# Substitutions in a nanobody designed against a TadE/TadG family type IV pilus assembly protein

Target, from Sphingosinicellaceae: MAKLARSRRGAVAAEFGLVMPLFISMFMGMVEYSFVYFTYGNMQAATRDVTRQLAVNTLMPGQAEAELKRRMPPWASDSVTVSVNQSAPSNPATNVITMTTDLPIAKATPIGFFTKAQTTDISSSVEMKQELPFVEVGA

Starting nanobody, numbered sequentially rather than by an antibody scheme: QVQLVESGGGLVQAGGSLRLSCAASGITISNYKLAWYRQDPGKQRALVARIGTTGSTYYDDSVKGRFTISRDNAKNTVHLQMNSLKPEDTAVYYCNANNPARKEDYWGQGTQVTVSS

Here is the predicted structure of the unmutated complex.
């Protein structure tokens, strides 16, 4: 009697133990990737705005990293990698400024449930024609 | 034409140090973001460290504080200083140079790093 009753309770506990982790995982995934989308949208907007400031000479290339990090969410700001490329730095009339930002997906969210094991990067790249020359040495 | 050549790998005891170097030819690395990846047997490549053209750096949490990436644009090389090595750091390390604006992505052949207990 006790052996059969314990066996049936064990089967119920095993079924409950299998379903709860799946439900929790689905919920955490939805929340985690919502933060990833939010961070990606902020990163694209920040990259576009900083690139525009470079193109109109309200920001120098040496300031681009600091200004971009300032615009990022706090969980991501220390983990972004910034690159600024110029097609023709000595000729402002034809120069195209390209700014690229990269962020590991695990750092795009404050919740590292699924993304902690992933090696994927999220990236934003914006290019704009230079409108005003830079006013710095070596440009 | 474009070639990335890694060097500096080898066998080292746990707690030791290695310095990996990647020499580039056919490109000027000042225009590229540079990275080190590693690949454990049977797994996909994982990002270890990256350095942008501005000098901004990123490190995987497992190596932060132990590894240092640096670029030498004058010598056209990128380096990875690996300190306090652990057996878990055993992998093939790859040098990567990437410029998404020009749709360029170059990889080296890899160098083996083995950390013994």
């Amino acid at each position: 009697m006790a052996k059969l009753a314990r066996s049936r309770r064990g089967a119920v506990a095993a079924e409950f133990g299998l379903v709860m982790p799946l439900f929790i995982s689905m919920f955490m995934g939805m929340v985690e990737y919502s933060f990833v989308y939010f961070t990606y949208g902020n990163m694209q907007a920040a990259t576009r705005d900083v690139t525009r400031q470079l193109a109109v000479n309200t920001l120098m290339p040496g300031q681009a990293e600091a200004e971009l990090k300032r615009r990022m969410p706090p969980w991501a700001s220390d983990s972004v990698t910034v690159s600024v490329n110029q097609s023709a730095p000595s000729n402002p009339a034809t120069n195209v400024i390209t700014m690229t930002t990269d962020l590991p997906i695990a750092k795009a969210t404050p919740i590292g449930f699924f993304t902690k094991a992933q090696t994927t990067d999220i990236s934003s790249s914006v290019e704009m024609k230079q409108e005003l020359p830079f006013v710095e040495v070596g440009a | 034409q474009v070639q990335l050549v890694e060097s500096g790998g080898g066998l080292v005891q746990a707690g030791g140090s290695l310095r990996l170097s990647c020499a580039a030819s056919g490109i000027t690395i000042s225009n590229y973001k540079l990275a080190w990846y590693r690949q454990d047997p049977g797994k996909q490549r994982a990002l270890v460290a990256r350095i942008g053209t501005t000098g901004s750096t990123y490190y995987d949490d497992s190596v932060k504080g132990r590894f240092t990436i640096s670029r030498d644009n004058a010598k056209n090389t990128v380096h990875l200083q690996m300190n306090s090595l652990k057996p878990e750091d055993t992998a093939v390390y790859y040098c990567n140079a990437n410029n998404p604006a020009r749709k360029e992505d170059y990889w080296g052949q890899g160098t083996q790093v083995t950390v013994s207990s």

All structures and binding effects described here, however plausible, were computed rather than measured.

## Round 1: N31D

The binder's Asn31, in CDR1, formed a backbone hydrogen bond with target Asn85. Predicted binding improved after N31D, and the substitution was carried forward. Asp31 kept the same bond and added no contact, so the contacts did not explain the gain.

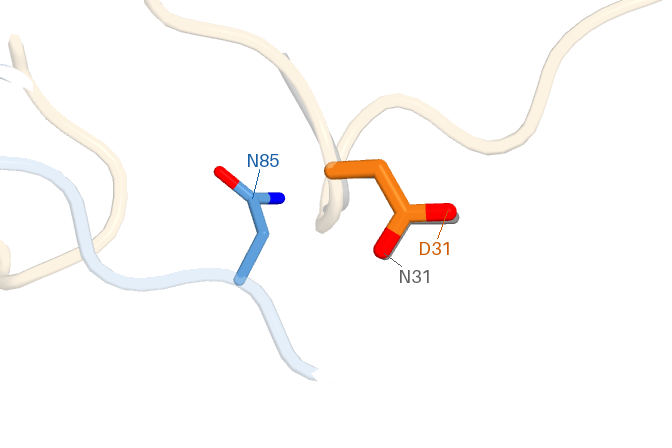
N31D beside target Asn85, with the old side chain in gray, the new one in orange and the target in blue. In every panel, a dashed line is a polar contact in that particular model; the text counts only contacts that most of the models share.

## Round 2: K33L, T54I and N99D

In the binder, Lys33 (CDR1) formed a salt bridge with target Asp102, Thr54 (CDR2) hydrogen-bonded to target Glu65 and the Val82 backbone, and Asn99 (CDR3) grazed target Asn85. Together, the substitutions were predicted to be a major setback. No reliable complex emerged. Losing the salt bridge was a plausible cause, but no substitution was tested alone.

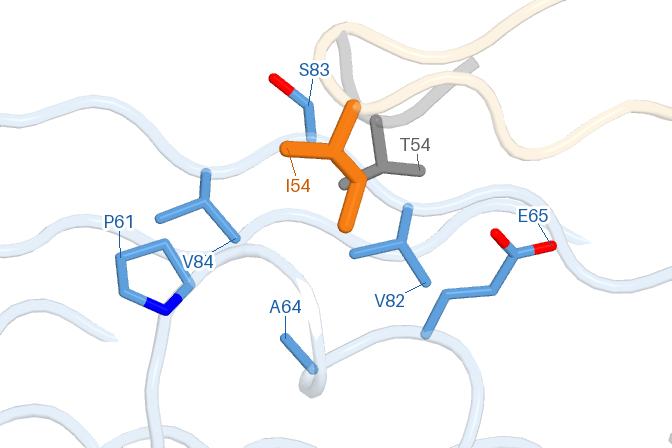
T54I with target Pro61, Ala64, Glu65 and Val82 to Val84.

## Round 3: Y58D

The binder's Tyr58, in CDR2, rested against target Ser79, Pro104 and Lys107. Carrying Y58D, the binder was expected to bind far worse than the best design so far. Its placement became uncertain. Although aspartate might pair with a lysine, it probably could not replace the broad ring surface against the proline.

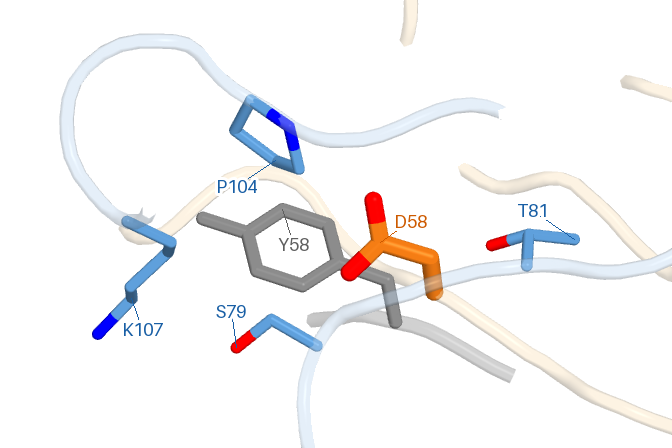
Y58D with target Ser79, Thr81, Pro104 and Lys107.

## Round 4: I51Y, S56R and P100L

In CDR2, Ile51 brushed target Thr81, while Ser56 lay against target Glu65 and hydrogen-bonded to the Val82 backbone. Pro100, in CDR3, contacted target Thr100. Modelled binding deteriorated sharply after these substitutions, leaving no dependable binding mode. Added bulk in CDR2 may have disturbed the fit, though the individual effects could not be separated.

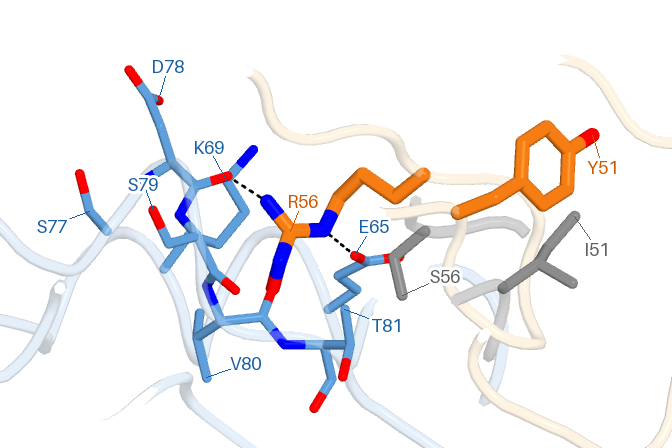
S56R and I51Y with target Glu65, Lys69 and Ser77 to Thr81.

## Round 5: Y58L

Leucine replaced the binder's Tyr58, whose ring met target Ser79, Pro104 and Lys107. Y58L was computed to be a severe setback, and the binder could not be placed with confidence. Hydrophobicity alone was apparently insufficient, perhaps because leucine lacks tyrosine's flat face, reach and hydroxyl.

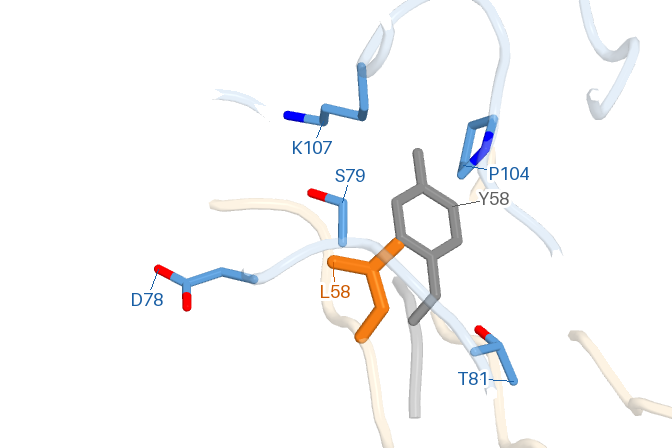
Y58L with target Asp78, Ser79, Thr81, Pro104 and Lys107.

## Round 6: D31E

The binder's Asp31 made a backbone hydrogen bond with target Asn85. With D31E, the binder was predicted to bind much like the best design so far, and Asp31 was retained. Glu31 preserved the bond, consistent with a backbone interaction that tolerates a longer side chain.

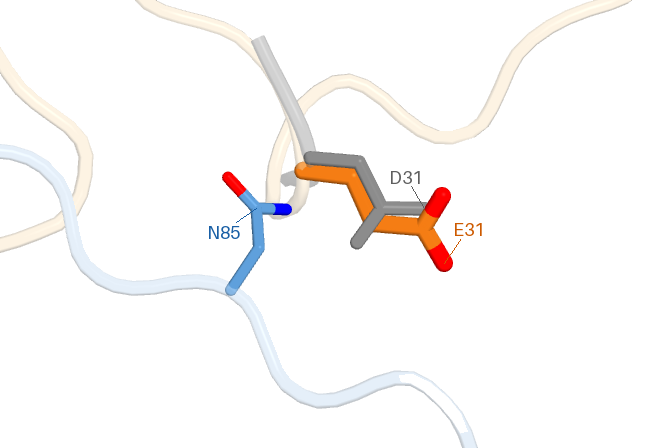
D31E beside target Asn85.

## Round 7: I51T, T53V and Y58F

Within CDR2, Ile51 lightly touched target Thr81, and Tyr58 covered target Ser79, Pro104 and Lys107. The binder's Thr53 lay against target Ser83, sharing a backbone hydrogen bond with it, and also bonded to the target's Val84 backbone. Predicted binding deteriorated greatly after the substitutions, with no trustworthy arrangement of the chains. T53V and Y58F each removed a hydroxyl while largely preserving shape. Either hydroxyl may have mattered, as may Ile51's support of the loop.

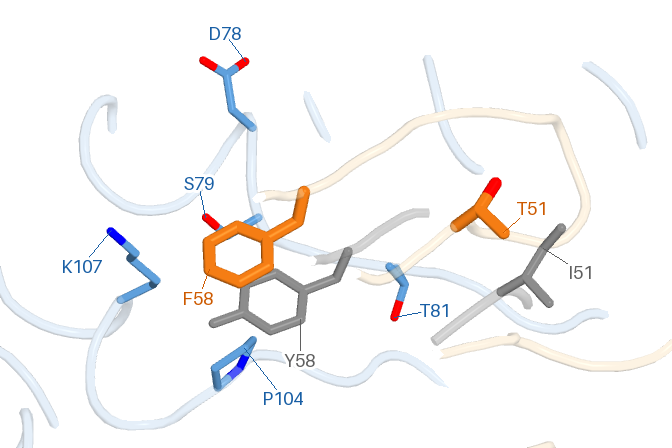
Y58F and I51T with target Asp78, Ser79, Thr81, Pro104 and Lys107.

## Round 8: I51T, G52E and S56R

The binder's Ile51 skimmed target Thr81, Gly52 sat lightly against the target strand from Thr81 to Ser83, and Ser56 contacted target Glu65 and Val82. The combination was predicted to be a large setback and yielded no credible complex. Long side chains at positions 52 and 56 may have crowded the strand, outweighing any attraction between Arg56 and target Glu65.

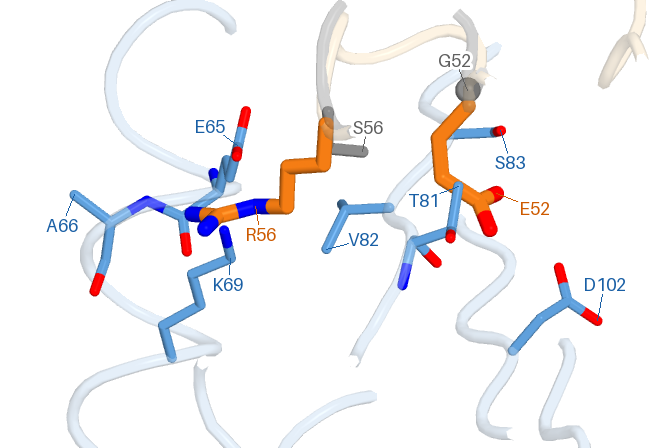
S56R and G52E, overlaid on the earlier design's pose, with target Glu65, Lys69, Thr81 to Ser83 and Asp102.

## Round 9: Y58R

Arginine took the place of the binder's Tyr58 beside target Ser79, Pro104 and Lys107. Carrying Y58R, the binder was expected to bind much worse than the best design so far. Its position was unresolved. A flexible, charged side chain was probably a poor stand-in for the ring, particularly near a lysine.

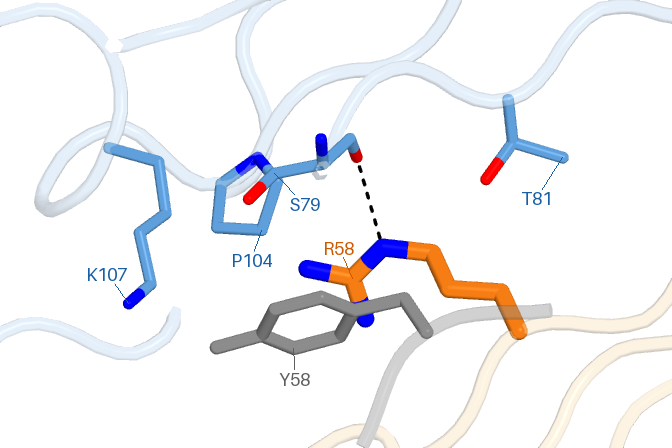
Y58R with target Ser79, Thr81, Pro104 and Lys107.

## Round 10: G52R

The binder's Gly52 made only slight contact with target Thr81, Val82 and Ser83. Computed binding deteriorated steeply after G52R, and no well-defined complex remained. Glycine's sparse contacts probably concealed a tight fit, in which the lack of a side chain let CDR2 approach the strand.

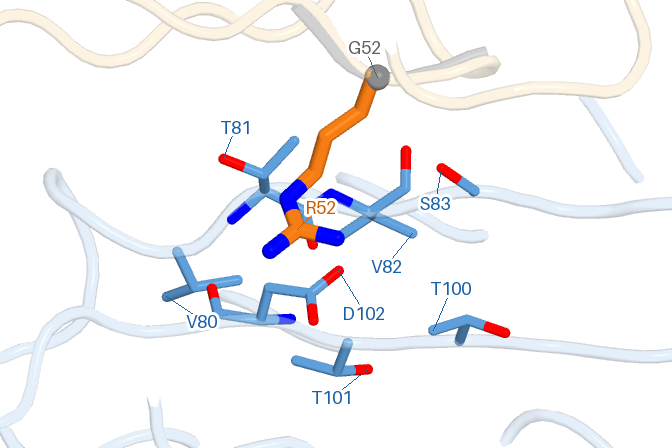
G52R, overlaid on the earlier design's pose, with target Val80 to Ser83 and Thr100 to Asp102.

## Round 11: T53Y

The binder's Thr53 nestled against target Ser83 and hydrogen-bonded to that residue and the Val84 backbone. T53Y was predicted to be a serious setback, leaving the binding mode in doubt. Tyrosine retains a hydroxyl but holds it much farther out, probably too far to reproduce threonine's close bonding to the strand.

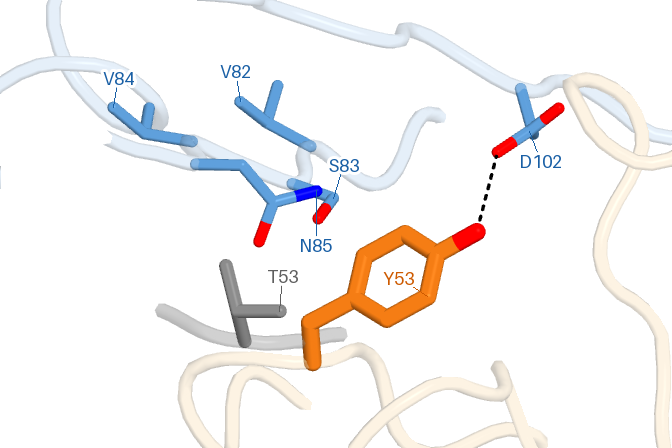
T53Y with target Val82 to Asn85 and Asp102.

## Round 12: Y58H

Histidine was substituted for the binder's Tyr58, which adjoined target Ser79, Pro104 and Lys107. With Y58H, the modelled binder bound far worse than the best design so far and had no reliable placement. A smaller, more polar ring apparently could not fill tyrosine's role.

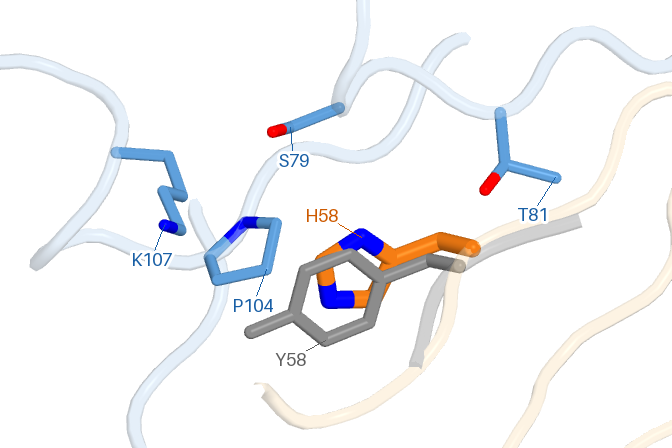
Y58H with target Ser79, Thr81, Pro104 and Lys107.

## Round 13: S56R, Y58S and P100Y

The binder's Ser56 contacted target Glu65 and Val82, Tyr58 met target Ser79, Pro104 and Lys107, and Pro100 leaned on target Thr100. Predicted binding deteriorated drastically after these substitutions, and no convincing complex formed. Given the earlier results at position 58, losing the ring might have sufficed, leaving the other effects unknown.

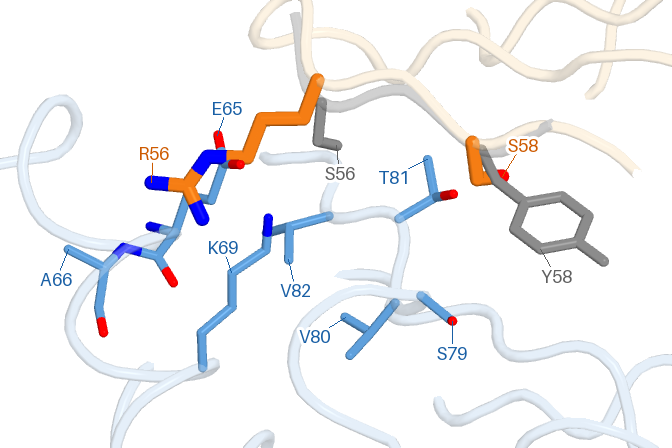
S56R and Y58S, overlaid on the earlier design's pose, with target Glu65, Lys69 and Ser79 to Val82.

## Round 14: R50K, T53R and Y58F

In CDR2, Arg50 lay against target Thr81 and formed a salt bridge with target Asp121. The binder's Thr53 bonded to target Ser83 and Val84, and Tyr58 faced target Ser79, Pro104 and Lys107. The set was computed to be a major setback, with the chains uncertainly arranged. Bulk at position 53 was a plausible cause, as with T53Y, but the more conservative substitutions could also have contributed.

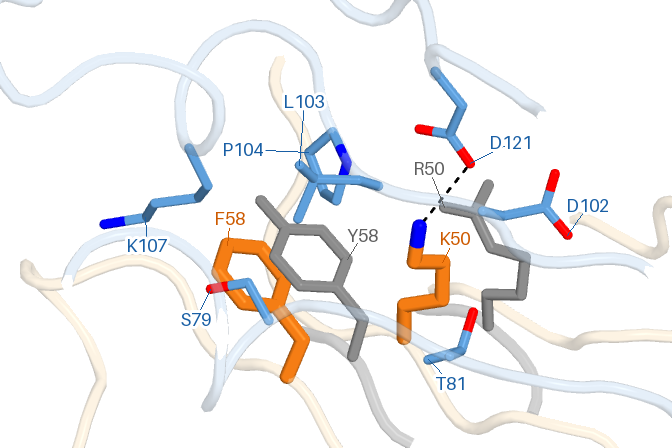
R50K and Y58F with target Ser79, Thr81, Asp102, Pro104, Lys107 and Asp121.

## Round 15: K33Y, G52Y and Y58S

The binder's Lys33 paired with target Asp102, Gly52 grazed target Thr81 to Ser83, and Tyr58 rested on target Ser79, Pro104 and Lys107. Carrying these substitutions, the binder was expected to bind far worse than the best design so far. No dependable structure of the complex resulted. Crowding at position 52, loss of the salt bridge and removal of Tyr58's ring were all possible reasons.

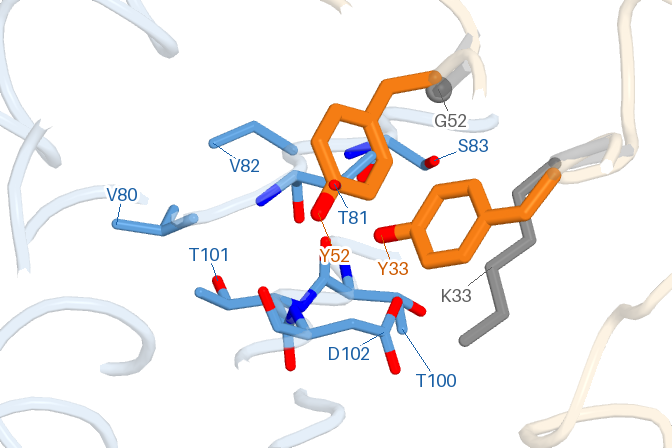
K33Y and G52Y, overlaid on the earlier design's pose, with target Val80 to Ser83 and Thr100 to Asp102.

## Round 16: A101Q

The binder's Ala101, in CDR3, contacted target Thr98. Predicted binding improved after A101Q, which joined N31D in the best design so far. Gln101 kept that contact, reached target Asn85, and hydrogen-bonded to target Thr98 and the Val96 backbone. Its longer, amide-tipped side chain probably engaged polar groups that alanine could not.

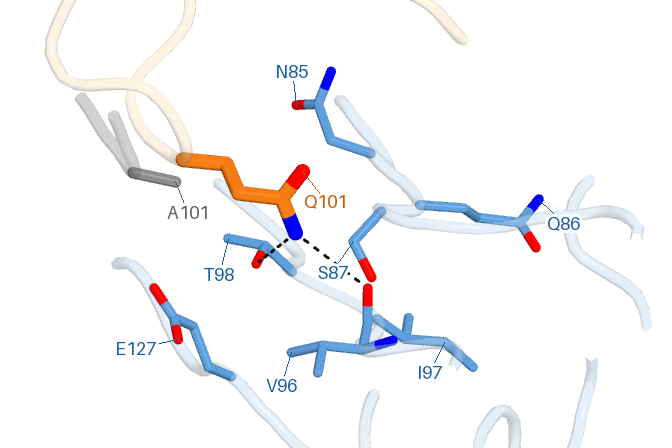
A101Q with target Asn85 to Ser87, Val96 to Thr98 and Glu127.

## Round 17: D31I, T54I and P100R

The binder's Asp31 shared a backbone hydrogen bond with target Asn85, Thr54 touched target Val82 and bonded to its backbone, and Pro100 contacted target Thr100. The combination was predicted to be an improvement and was retained.

Ile31 kept the backbone bond and also packed against target Asn85. Ile54 gave up its hydrogen bond but met target Val82 and Val84, while Arg100 spanned target Thr100 and Ser123. Elsewhere, the binder's Gln44, Arg50 and Thr53 gained hydrogen bonds to target Thr119, Thr81 and Asn85, respectively. The binder's Tyr58 lost contact with target Lys107, and Gln101 with target Asn85 and Val96.

Broader packing may have outweighed these losses, although no single substitution could be credited. T54I's presence here suggested that the round 2 result owed more to K33L or N99D.

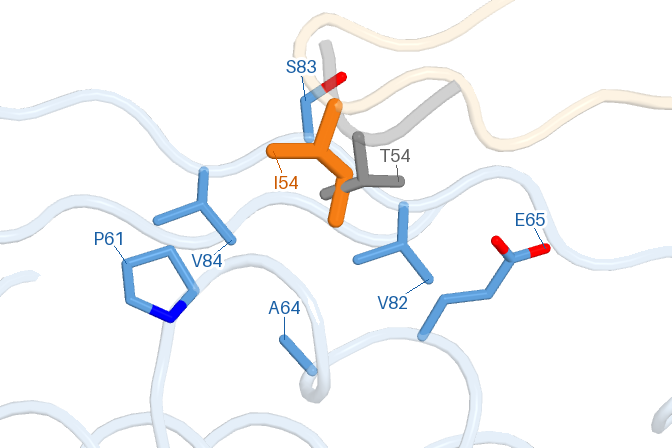
T54I with target Pro61, Ala64, Glu65 and Val82 to Val84.

## Final design

The best design overall carried N31I, T54I, P100R and A101Q relative to the start. It was predicted to bind far better than the starting nanobody, with a confidently modelled interface.

Final sequence: QVQLVESGGGLVQAGGSLRLSCAASGITISIYKLAWYRQDPGKQRALVARIGTIGSTYYDDSVKGRFTISRDNAKNTVHLQMNSLKPEDTAVYYCNANNRQRKEDYWGQGTQVTVSS

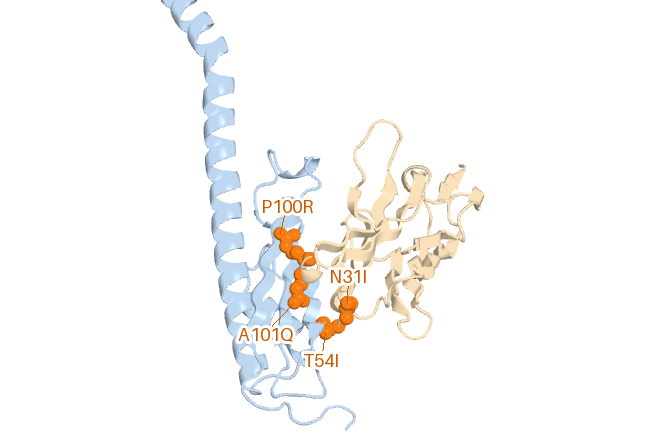
The final complex, with the target in pale blue, the binder in pale orange and side chains that differ from the start as orange spheres.

## What the predictions favored for this target

The predictions favored a close fit of CDR2 against the target strand from Thr81 to Asn85. On the binder, this meant glycine at position 52 and small hydroxyl-bearing residues at 53 and 56, which hydrogen-bonded to the target backbone. Tyr58 was preferred against target Ser79 and Pro104. Salt bridges joined the binder's Lys33, Arg50 and Asp61 to target Asp102, Asp121 and Lys107, respectively, though none was tested in isolation.

Predicted gains came around this core. Glutamine suited binder position 101, finally hydrogen-bonding to target Thr98 and Glu127. Position 31 accepted varied side chains while keeping its backbone bond. Isoleucine there, isoleucine at 54 against the target's valines and arginine at 100 were favored as a group.

The predictions argued against bulky residues at binder positions 52 and 53, and against aspartate, leucine, arginine or histidine at 58. Every variant that replaced Lys33, Arg50, Ile51 or Ser56, or carried Y58F or Y58S, also fared poorly, but always alongside other substitutions, so those cautions were less certain.